# A minibinder against a bacterial prophage antirepressor

The starting design is a 67-residue minibinder that lays two helices against its target, a bacterial prophage antirepressor.

Target sequence: MITKELTKISIFHGAQIRRIFFGNEWWFSVVDVISFLTDSKKPRDYWHRMKIREKSTSEVQLSTICRQFKLPASDGKNRETDCANTQGLFRIIQAILSPKAEPFKIWLAKVGKERIDEIENPELAIDRAKSLYEKKGYPKEKPIQFYLLKSLLS

Starting design: QEELSPRERRIFEASDRFGDAIMELLAFFASRGESEGEDEEELEEEAEEMAAEIERLSAEYQQLLAQ

Folding the sequences together gives this model.
């Protein structure tokens, strides 16, 4: 079991996205993802305004799904940085008001509907798992949609 | 900083590939927000394939943890 914080900085499609491995899951720098999914020149300010907006309009405290980790900043010094695991990150992306984030939101809605349809007709889940298994050799025990929505890091 | 054992290194490397796959999924959708006129059906299939890869990597990682 890995008990230490292990930091990684990735160059990803021309952008730096910092992440840290803690508690057997990845935690991604929220401001780095916001910078990637928006055209904001001030992603820290964007994140701050998102937190205020969500609290005032929906009484949702986005900070409660984040943890702070010390990550290397642009000046080389480690600074406290809001990070989210995959589930928290997907929730934060739903609050992003940007054309870059919209295709992801639409796709999540589609996956959610497919999950509901499968409650009504479980054969749909079995058929989809069989199709993906035949293409990729995926193990039969957990449906892909379930992993994507609920347990991508847990 | 603590040095990783061979088992811990395998676990970290498996989870690292999973982390990369998450970022690829986000990048795929971000590029779609900048363009229009793409075949929606083919793009949805690509997204499902990326999700399947993420699940495979997660399963490998969880399997290593269980050992």
């Amino acid at each position: 079991m890995i008990t230490k914080e292990l930091t990684k900085i990735s160059i990803f499609h021309g952008a730096q996205i910092r992440r840290i491995f803690f508690g057997n899951e990845w935690w991604f720098s929220v401001v780095d993802v916001i910078s990637f999914l928006t055209d904001s020149k001030k992603p820290r300010d964007y994140w701050h305004r998102m937190k205020i907006r969500e609290k005032s309009t929906s009484e949702v405290q986005l900070s409660t799904i984040c943890r702070q980790f010390k990550l290397p900043a642009s000046d080389g010094k480690n600074r406290e940085t809001d990070c989210a695991n995959t589930q928290g990150l997907f929730r934060i992306i739903q609050a992003i008001l940007s054309p870059k984030a919209e295709p992801f939101k639409i796709w999540l809605a589609k996956v959610g509907k497919e999950r509901i349809d499968e409650i009504e007709n479980p054969e749909l889940a079995i058929d989809r798992a069989k199709s993906l298994y035949e293409k990729k050799g995926y193990p039969k025990e957990k449906p892909i949609q379930f992993y994507l929505l609920k347990s991508l890091l847990s | 900083q603590e040095e990783l054992s061979p088992r811990e290194r395998r676990i970290f490397e498996a989870s690292d590939r999973f982390g990369d796959a998450i970022m690829e999924l986000l990048a795929f959708f971000a590029s779609r927000g900048e363009s229009e006129g793409e075949d929606e059906e083919e793009l949805e299939e690509e997204a499902e394939e990326m999700a399947a890869e993420i699940e495979r990597l997660s399963a490998e990682y969880q399997q290593l943890l269980a050992q």

Along helix 1, binder F12 rests on target L6, F21 and W26, and binder D16 and D20 form salt bridges with target K8 and R19. Binder M23, L26 and F29 then cross a hydrophobic surface that includes target F28, I93 and F104. Helix 2 meets target W107, K135 and K136, and its far end reaches target N24.

All structures and binding outcomes described here are computed predictions, not measurements. Each step alters the current lead, the best design up to that point.

## Step 1: E38→V

All told, the E38→V variant is predicted to bind the target no differently. Neither glutamate nor valine makes a lasting target contact from this binder loop, and the starting design remains the current lead.

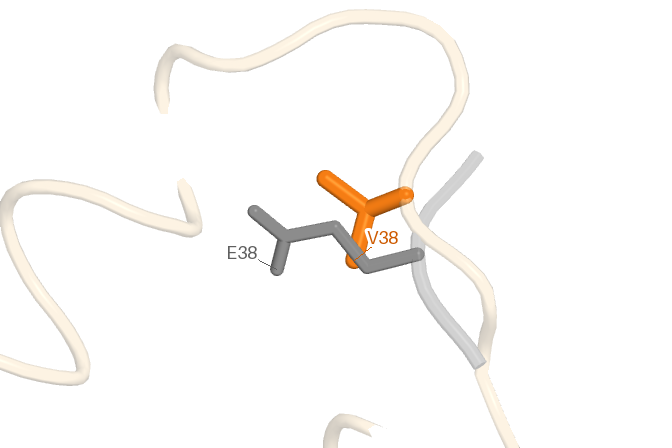
E38→V, with the old side chain in gray and the new in orange; target residues, blue in close-ups, are too distant to appear here. Each close-up shows one of several predicted models, with close polar atoms joined by dashes; the description keeps to bonds found in a majority of the models.

## Step 2: G19→T

For this binder, G19→T helps predicted binding, and it is carried forward. The helix 1 glycine offers only a backbone hydrogen bond to target R19. Threonine also bonds to that arginine, and it lies against target W26 and F28. Filling the space beside these rings probably outweighs the contacts that binder S15 and D16 give up nearby.

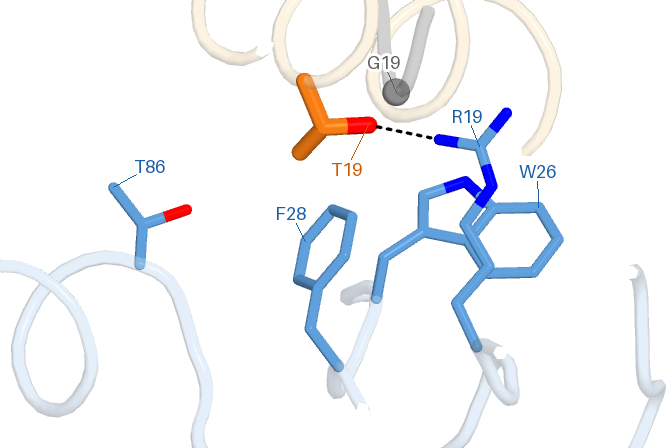
G19→T with target R19, W26, F28 and T86.

## Step 3: S15→A, L26→I, A27→G and E40→P

When S15→A, L26→I, A27→G and E40→P enter the current lead, modelled binding improves, and all four are kept. Binder I26 retains leucine's contacts with target I93 and F104 and adds target L37. Binder G27 only grazes target H13 and F36, where alanine sat more closely. Binder position 15 stays in marginal contact, and position 40, in helix 2, stays outside the interface. A better fit for isoleucine is plausible, but no substitution can be credited separately.

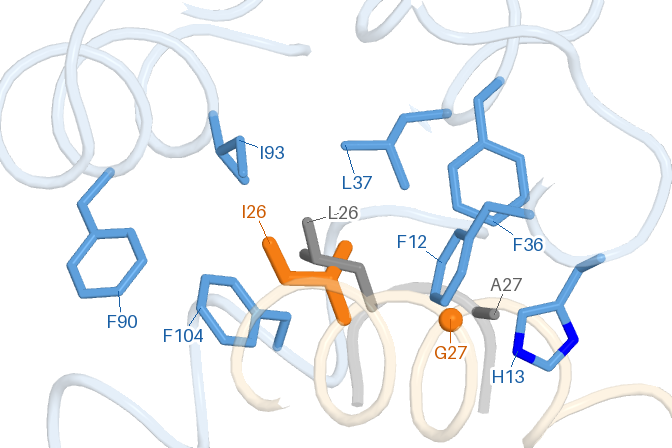
L26→I and A27→G with target residues including H13, F36, L37, I93 and F104.

## Step 4: E3→Y, I22→L, E48→F and E55→Y

Overall, the variant with E3→Y, I22→L, E48→F and E55→Y is expected to bind much as the current lead does, and it is set aside. Binder F48 gains packing against target S131, L132 and K135, while binder Y55 forfeits salt bridges to target R115 and R128. Binder L22 keeps target F90 and trades T86 for F104, and binder Y3 preserves a backbone hydrogen bond to target K4. The gains and losses may cancel.

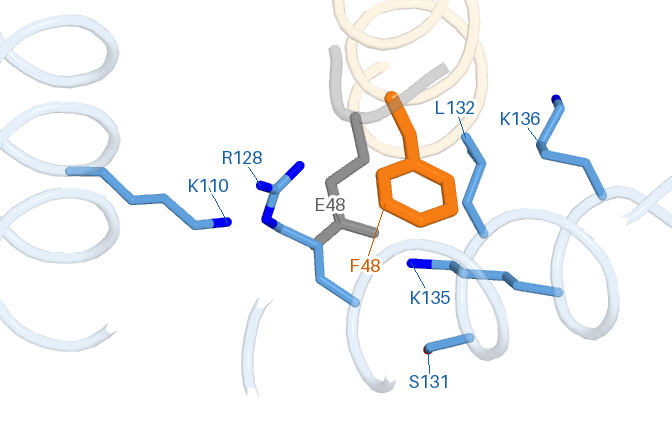
E48→F with target residues including K110, S131, L132 and K135.

## Step 5: I11→N, E24→T and I26→V

For this binder, I11→N, E24→T and I26→V together severely hinder predicted binding and are discarded. The variant cannot be placed reliably on the target, so its contacts are unknown. In the current lead, binder I11 leans on target N24, binder E24 skims target F12 and H13, and binder I26 sits among target L37, I93 and F104. Losing hydrophobic surface from both isoleucines is a possible cause.

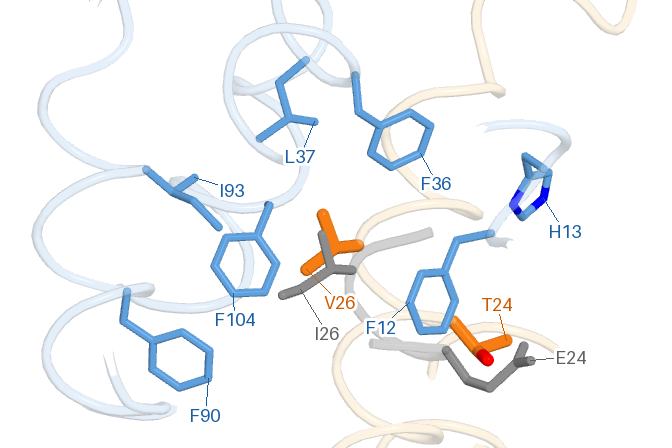
I26→V and E24→T with target residues including F12, H13, L37, I93 and F104.

## Step 6: F18→A, T19→K and I22→H

When F18→A, T19→K and I22→H are introduced, computed binding declines steeply, and the current lead stands. No dependable bound arrangement emerges. Binder F18 had only brushed target T86, but binder T19 had bonded to target R19, and binder I22 had rested on target T86 and F90. A lysine beside that arginine could be repelled, and histidine may be too polar to replace isoleucine, though the effects cannot be separated.

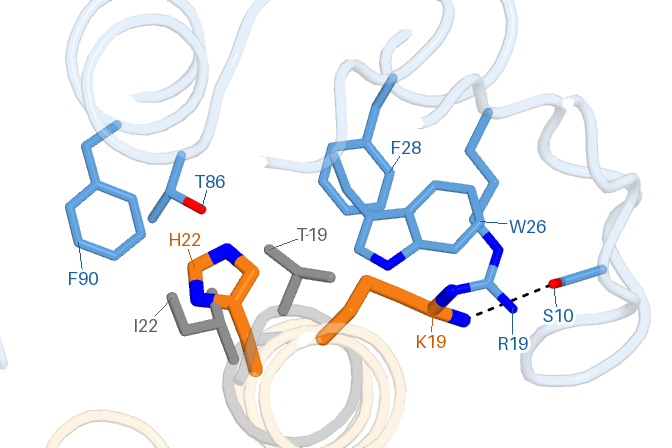
T19→K and I22→H with target residues including R19, W26, F28, T86 and F90.

## Step 7: E48→R

On balance, the E48→R variant binds no differently in the prediction and is not adopted at this step. The helix 2 glutamate lightly touches target K110 and L132. Arginine forms a salt bridge with target E114 but brings its positive charge close to target K110, so repulsion may offset attraction.

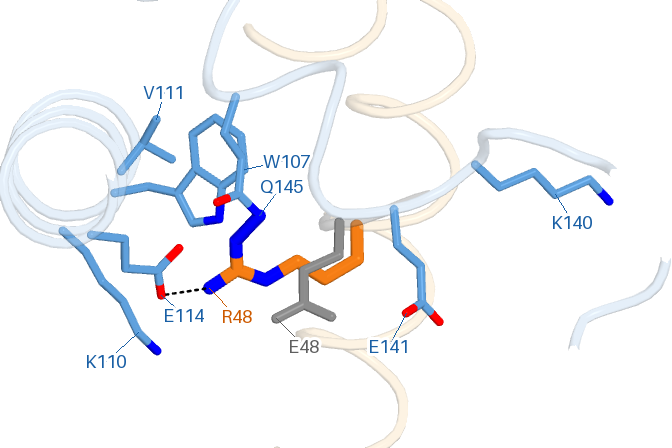
E48→R with target residues including W107, K110, V111 and E114.

## Step 8: S31→E

For this binder, S31→E is predicted to be binding-neutral, so serine stays. Glutamate reaches from helix 1 to lie against target H13 and hydrogen-bond with it, whereas serine has no regular partner. Such a bond may do little more than replace bonds to water.

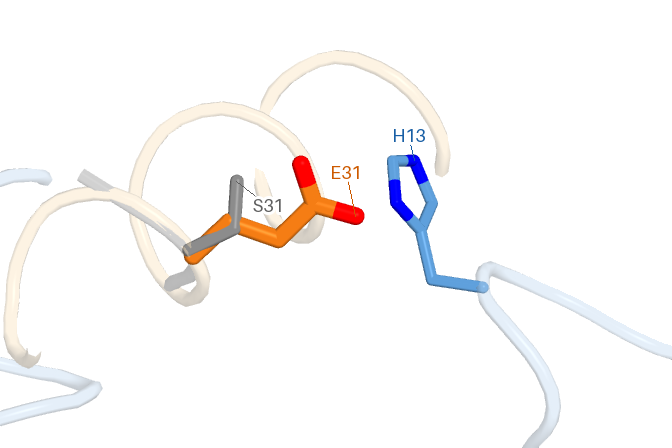
S31→E with target H13.

## Step 9: F28→Y

When F28→Y is introduced into the current lead, modelled binding holds steady, and the substitution is dropped. Either ring makes only glancing contact with target H13, so the added hydroxyl appears to have nothing to contribute.

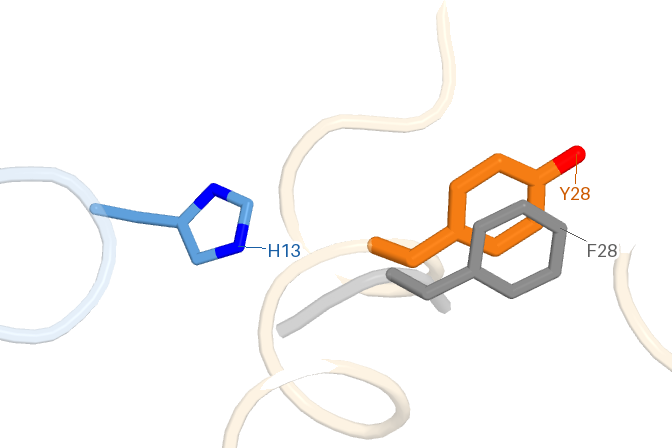
Binder F28→Y with target H13.

## Step 10: A51→T

All told, the A51→T variant is predicted to bind more strongly, and it becomes the current lead. The helix 2 alanine rests on target W107. Threonine instead hydrogen-bonds to that tryptophan and packs against target V111, so its pairing of hydroxyl and methyl groups seems to suit the site. The neighbours adjust too: binder E44 and E48 settle against target W107, while binder L25 moves from it to target F104.

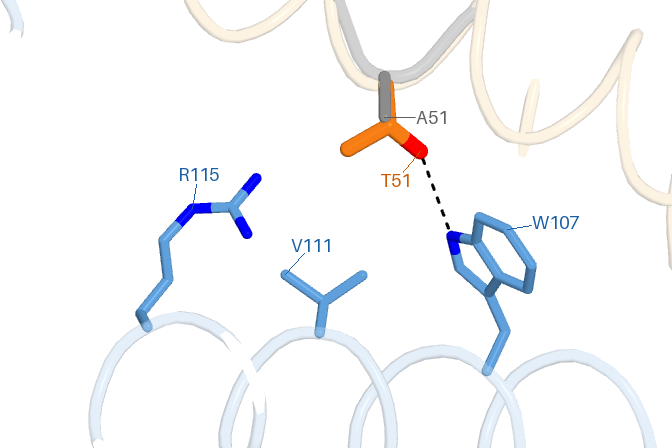
A51→T with target W107, V111 and R115.

## Step 11: L4→I, I26→E and E49→D

Here L4→I, I26→E and E49→D greatly hinder computed binding, leaving no trustworthy placement on the target, and none is retained. Two are conservative changes, at binder L4, which meets target L6, and at binder E49, which grazes target L132, K135 and K136. The likeliest cause, though it is not tested alone, is I26→E: burying a carboxylate among target L37, I93 and F104 would strip it of water without supplying a countercharge.

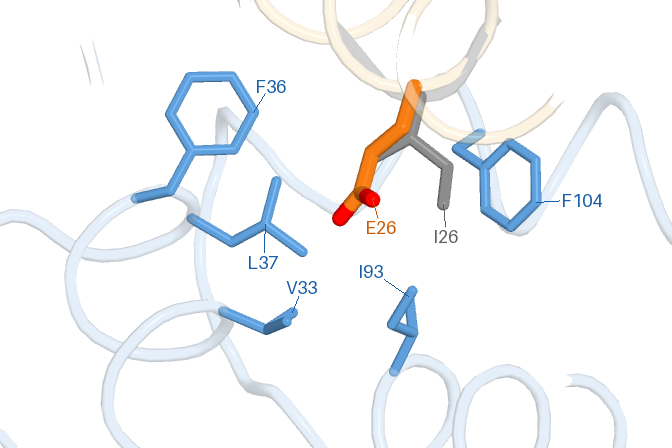
I26→E, superimposed on the earlier design's pose, with target V33, F36, L37, I93 and F104.

## Step 12: M23→F

With M23→F in the current lead, predicted binding holds steady, and the variant is not taken up. Methionine reaches from helix 1 to target F12 and F28. Phenylalanine keeps both and extends to target I17, V33 and L89, while binder A30 gains contact with target K100. The pocket evidently has room for a ring, but the contacts do not explain why the broader packing brings no benefit.

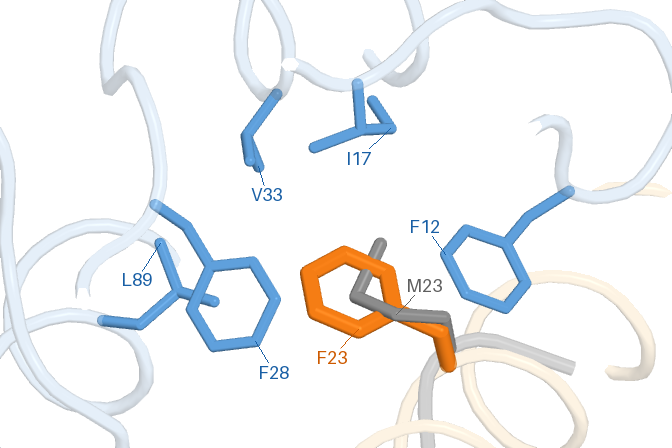
M23→F with target F12, I17, F28, V33 and L89.

## Step 13: I11→F

Taken as a whole, the I11→F variant is expected to bind more weakly, so isoleucine stays. From early in helix 1, the ring keeps isoleucine's contact with target N24 and adds target M1, I2 and F21. However, binder E3 loses its backbone hydrogen bond to target K4, and binder L4 and D16 part from target L6 and W26, respectively. The larger side chain seems to win its contacts by unsettling its neighbours.

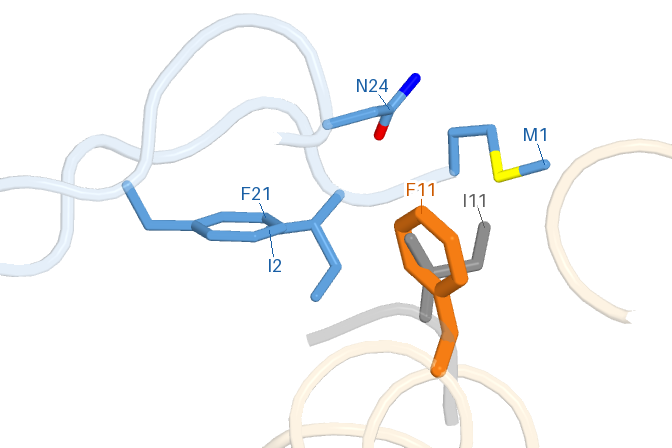
I11→F with target M1, I2, F21 and N24.

## Step 14: E24→H, L25→V and I26→F

For this binder, E24→H, L25→V and I26→F sharply hinder modelled binding and are rejected. Binder H24 loses the hydrogen bond that glutamate now makes to target H13. Binder V25 keeps target F104 and adds W107, and binder F26 exchanges target L37 for L89 and F90. In helix 2, binder E44, A47 and E48 all lose their packing on target W107. The bulky ring may wedge the partners out of register, although the other substitutions could share the blame.

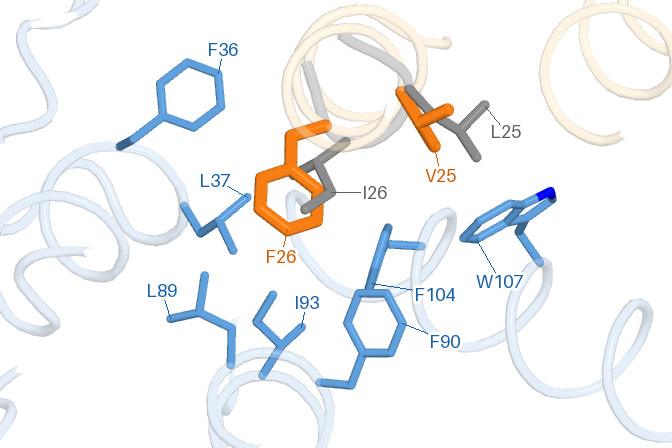
I26→F and L25→V with target residues including L37, L89, F90, I93, F104 and W107.

## Step 15: D16→T, M23→F and E48→R

When D16→T, M23→F and E48→R are introduced together, predicted binding improves, and all three are carried forward. Binder T16 gives up aspartate's salt bridges to target K8 and R19 and replaces packing on target W26 with a hydrogen bond. Binder F23 again fills the pocket of target F12, I17, F28, V33 and L89. Binder R48 stays on target W107 and trades the bridges that glutamate now makes to target K110 and K135 for one to E114, with K110 still close.

M23→F alone is neutral on the same design, as is E48→R on an earlier one. The gain may therefore come from D16→T or from the combination, but D16→T is never tested by itself.

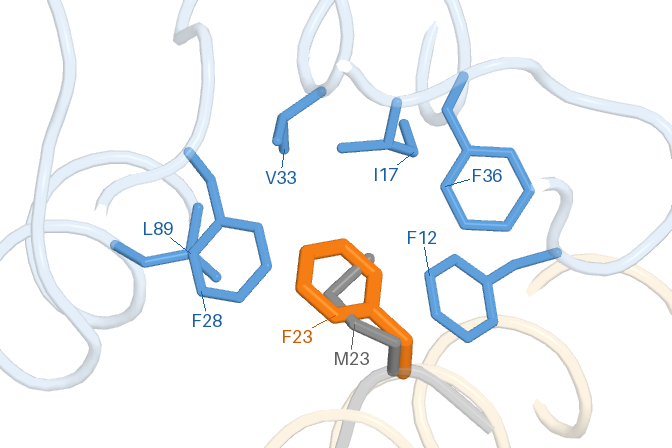
M23→F with target F12, I17, F28, V33, F36 and L89.

## Step 16: S5→T

All told, the S5→T variant is computed to bind no differently, and the current lead is unchanged. In the loop before helix 1, neither serine nor threonine engages the target consistently, so the extra methyl group presumably goes unused.

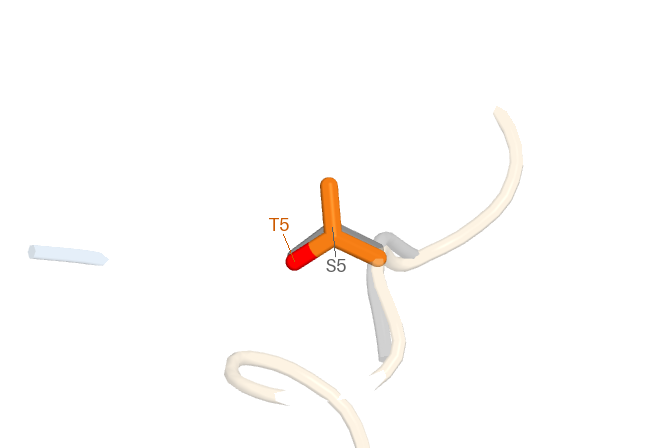
S5→T, with no target residue near enough to be drawn.

## Step 17: F12→Y

For this binder, F12→Y is binding-neutral in the prediction, and phenylalanine is retained. Both rings nestle against target L6, F21 and W26, which suggests that the ring matters more than the hydroxyl. A distant salt bridge between binder E45 and target K135 disappears without evident cost.

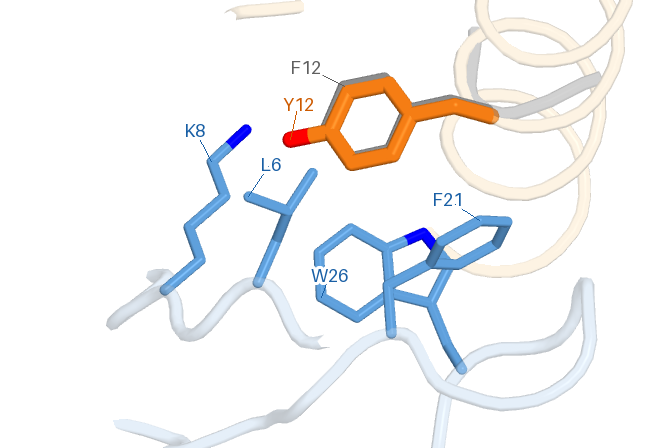
Binder F12→Y with target L6, K8, F21 and W26.

## The final design

The best design is the one from step 15, which is predicted to bind far more strongly than the start, with a confidently modelled interface. It carries S15→A, D16→T, G19→T, M23→F, L26→I, A27→G, E40→P, E48→R and A51→T.

Final sequence: QEELSPRERRIFEAATRFTDAIFELIGFFASRGESEGEDPEELEEEAREMTAEIERLSAEYQQLLAQ

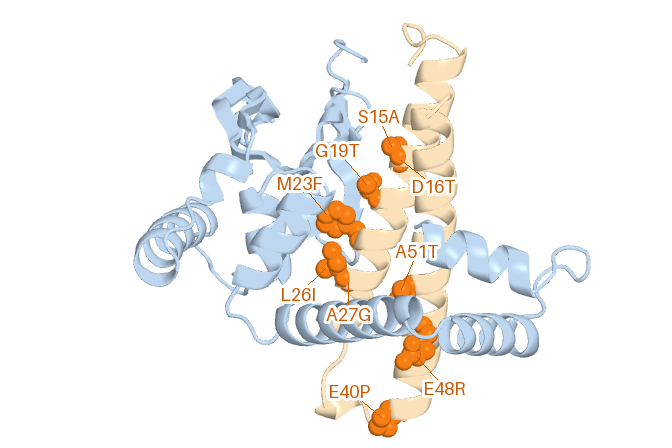
The final complex, with the target in pale blue, the binder in pale orange and the side chains that differ from the start as orange spheres.

## What this target wants from a binder

The predictions favor a hydrophobic face on helix 1 with well-matched side chains. Binder position 12 takes either phenylalanine or tyrosine against target L6, F21 and W26. Binder position 23 accepts methionine or phenylalanine, and binder I22, I26 and F29 cover the surface around target L37, F90, F104 and W107.

The clearest predicted gains come from replacing very small residues with threonine where it can both pack and hydrogen-bond: binder position 19, beside target R19 and F28, and binder position 51, beside target W107 and V111. Binder T16 bonds to target W26, but its support comes only from a combination. Binder D20 and E55 supply salt bridges to target arginines, while binder position 48, between target K110 and E114, tolerates either charge.

The predictions argue against phenylalanine at binder position 11 and for particular care at position 26, where valine, glutamate and phenylalanine each appear in a far weaker variant, always alongside other substitutions. The same qualified warning applies to lysine at binder position 19 and histidine at 22. Single substitutions in non-contacting loops, or at binder positions 28 and 31 beside target H13, bring no predicted benefit, so an added contact does not by itself mark a better design.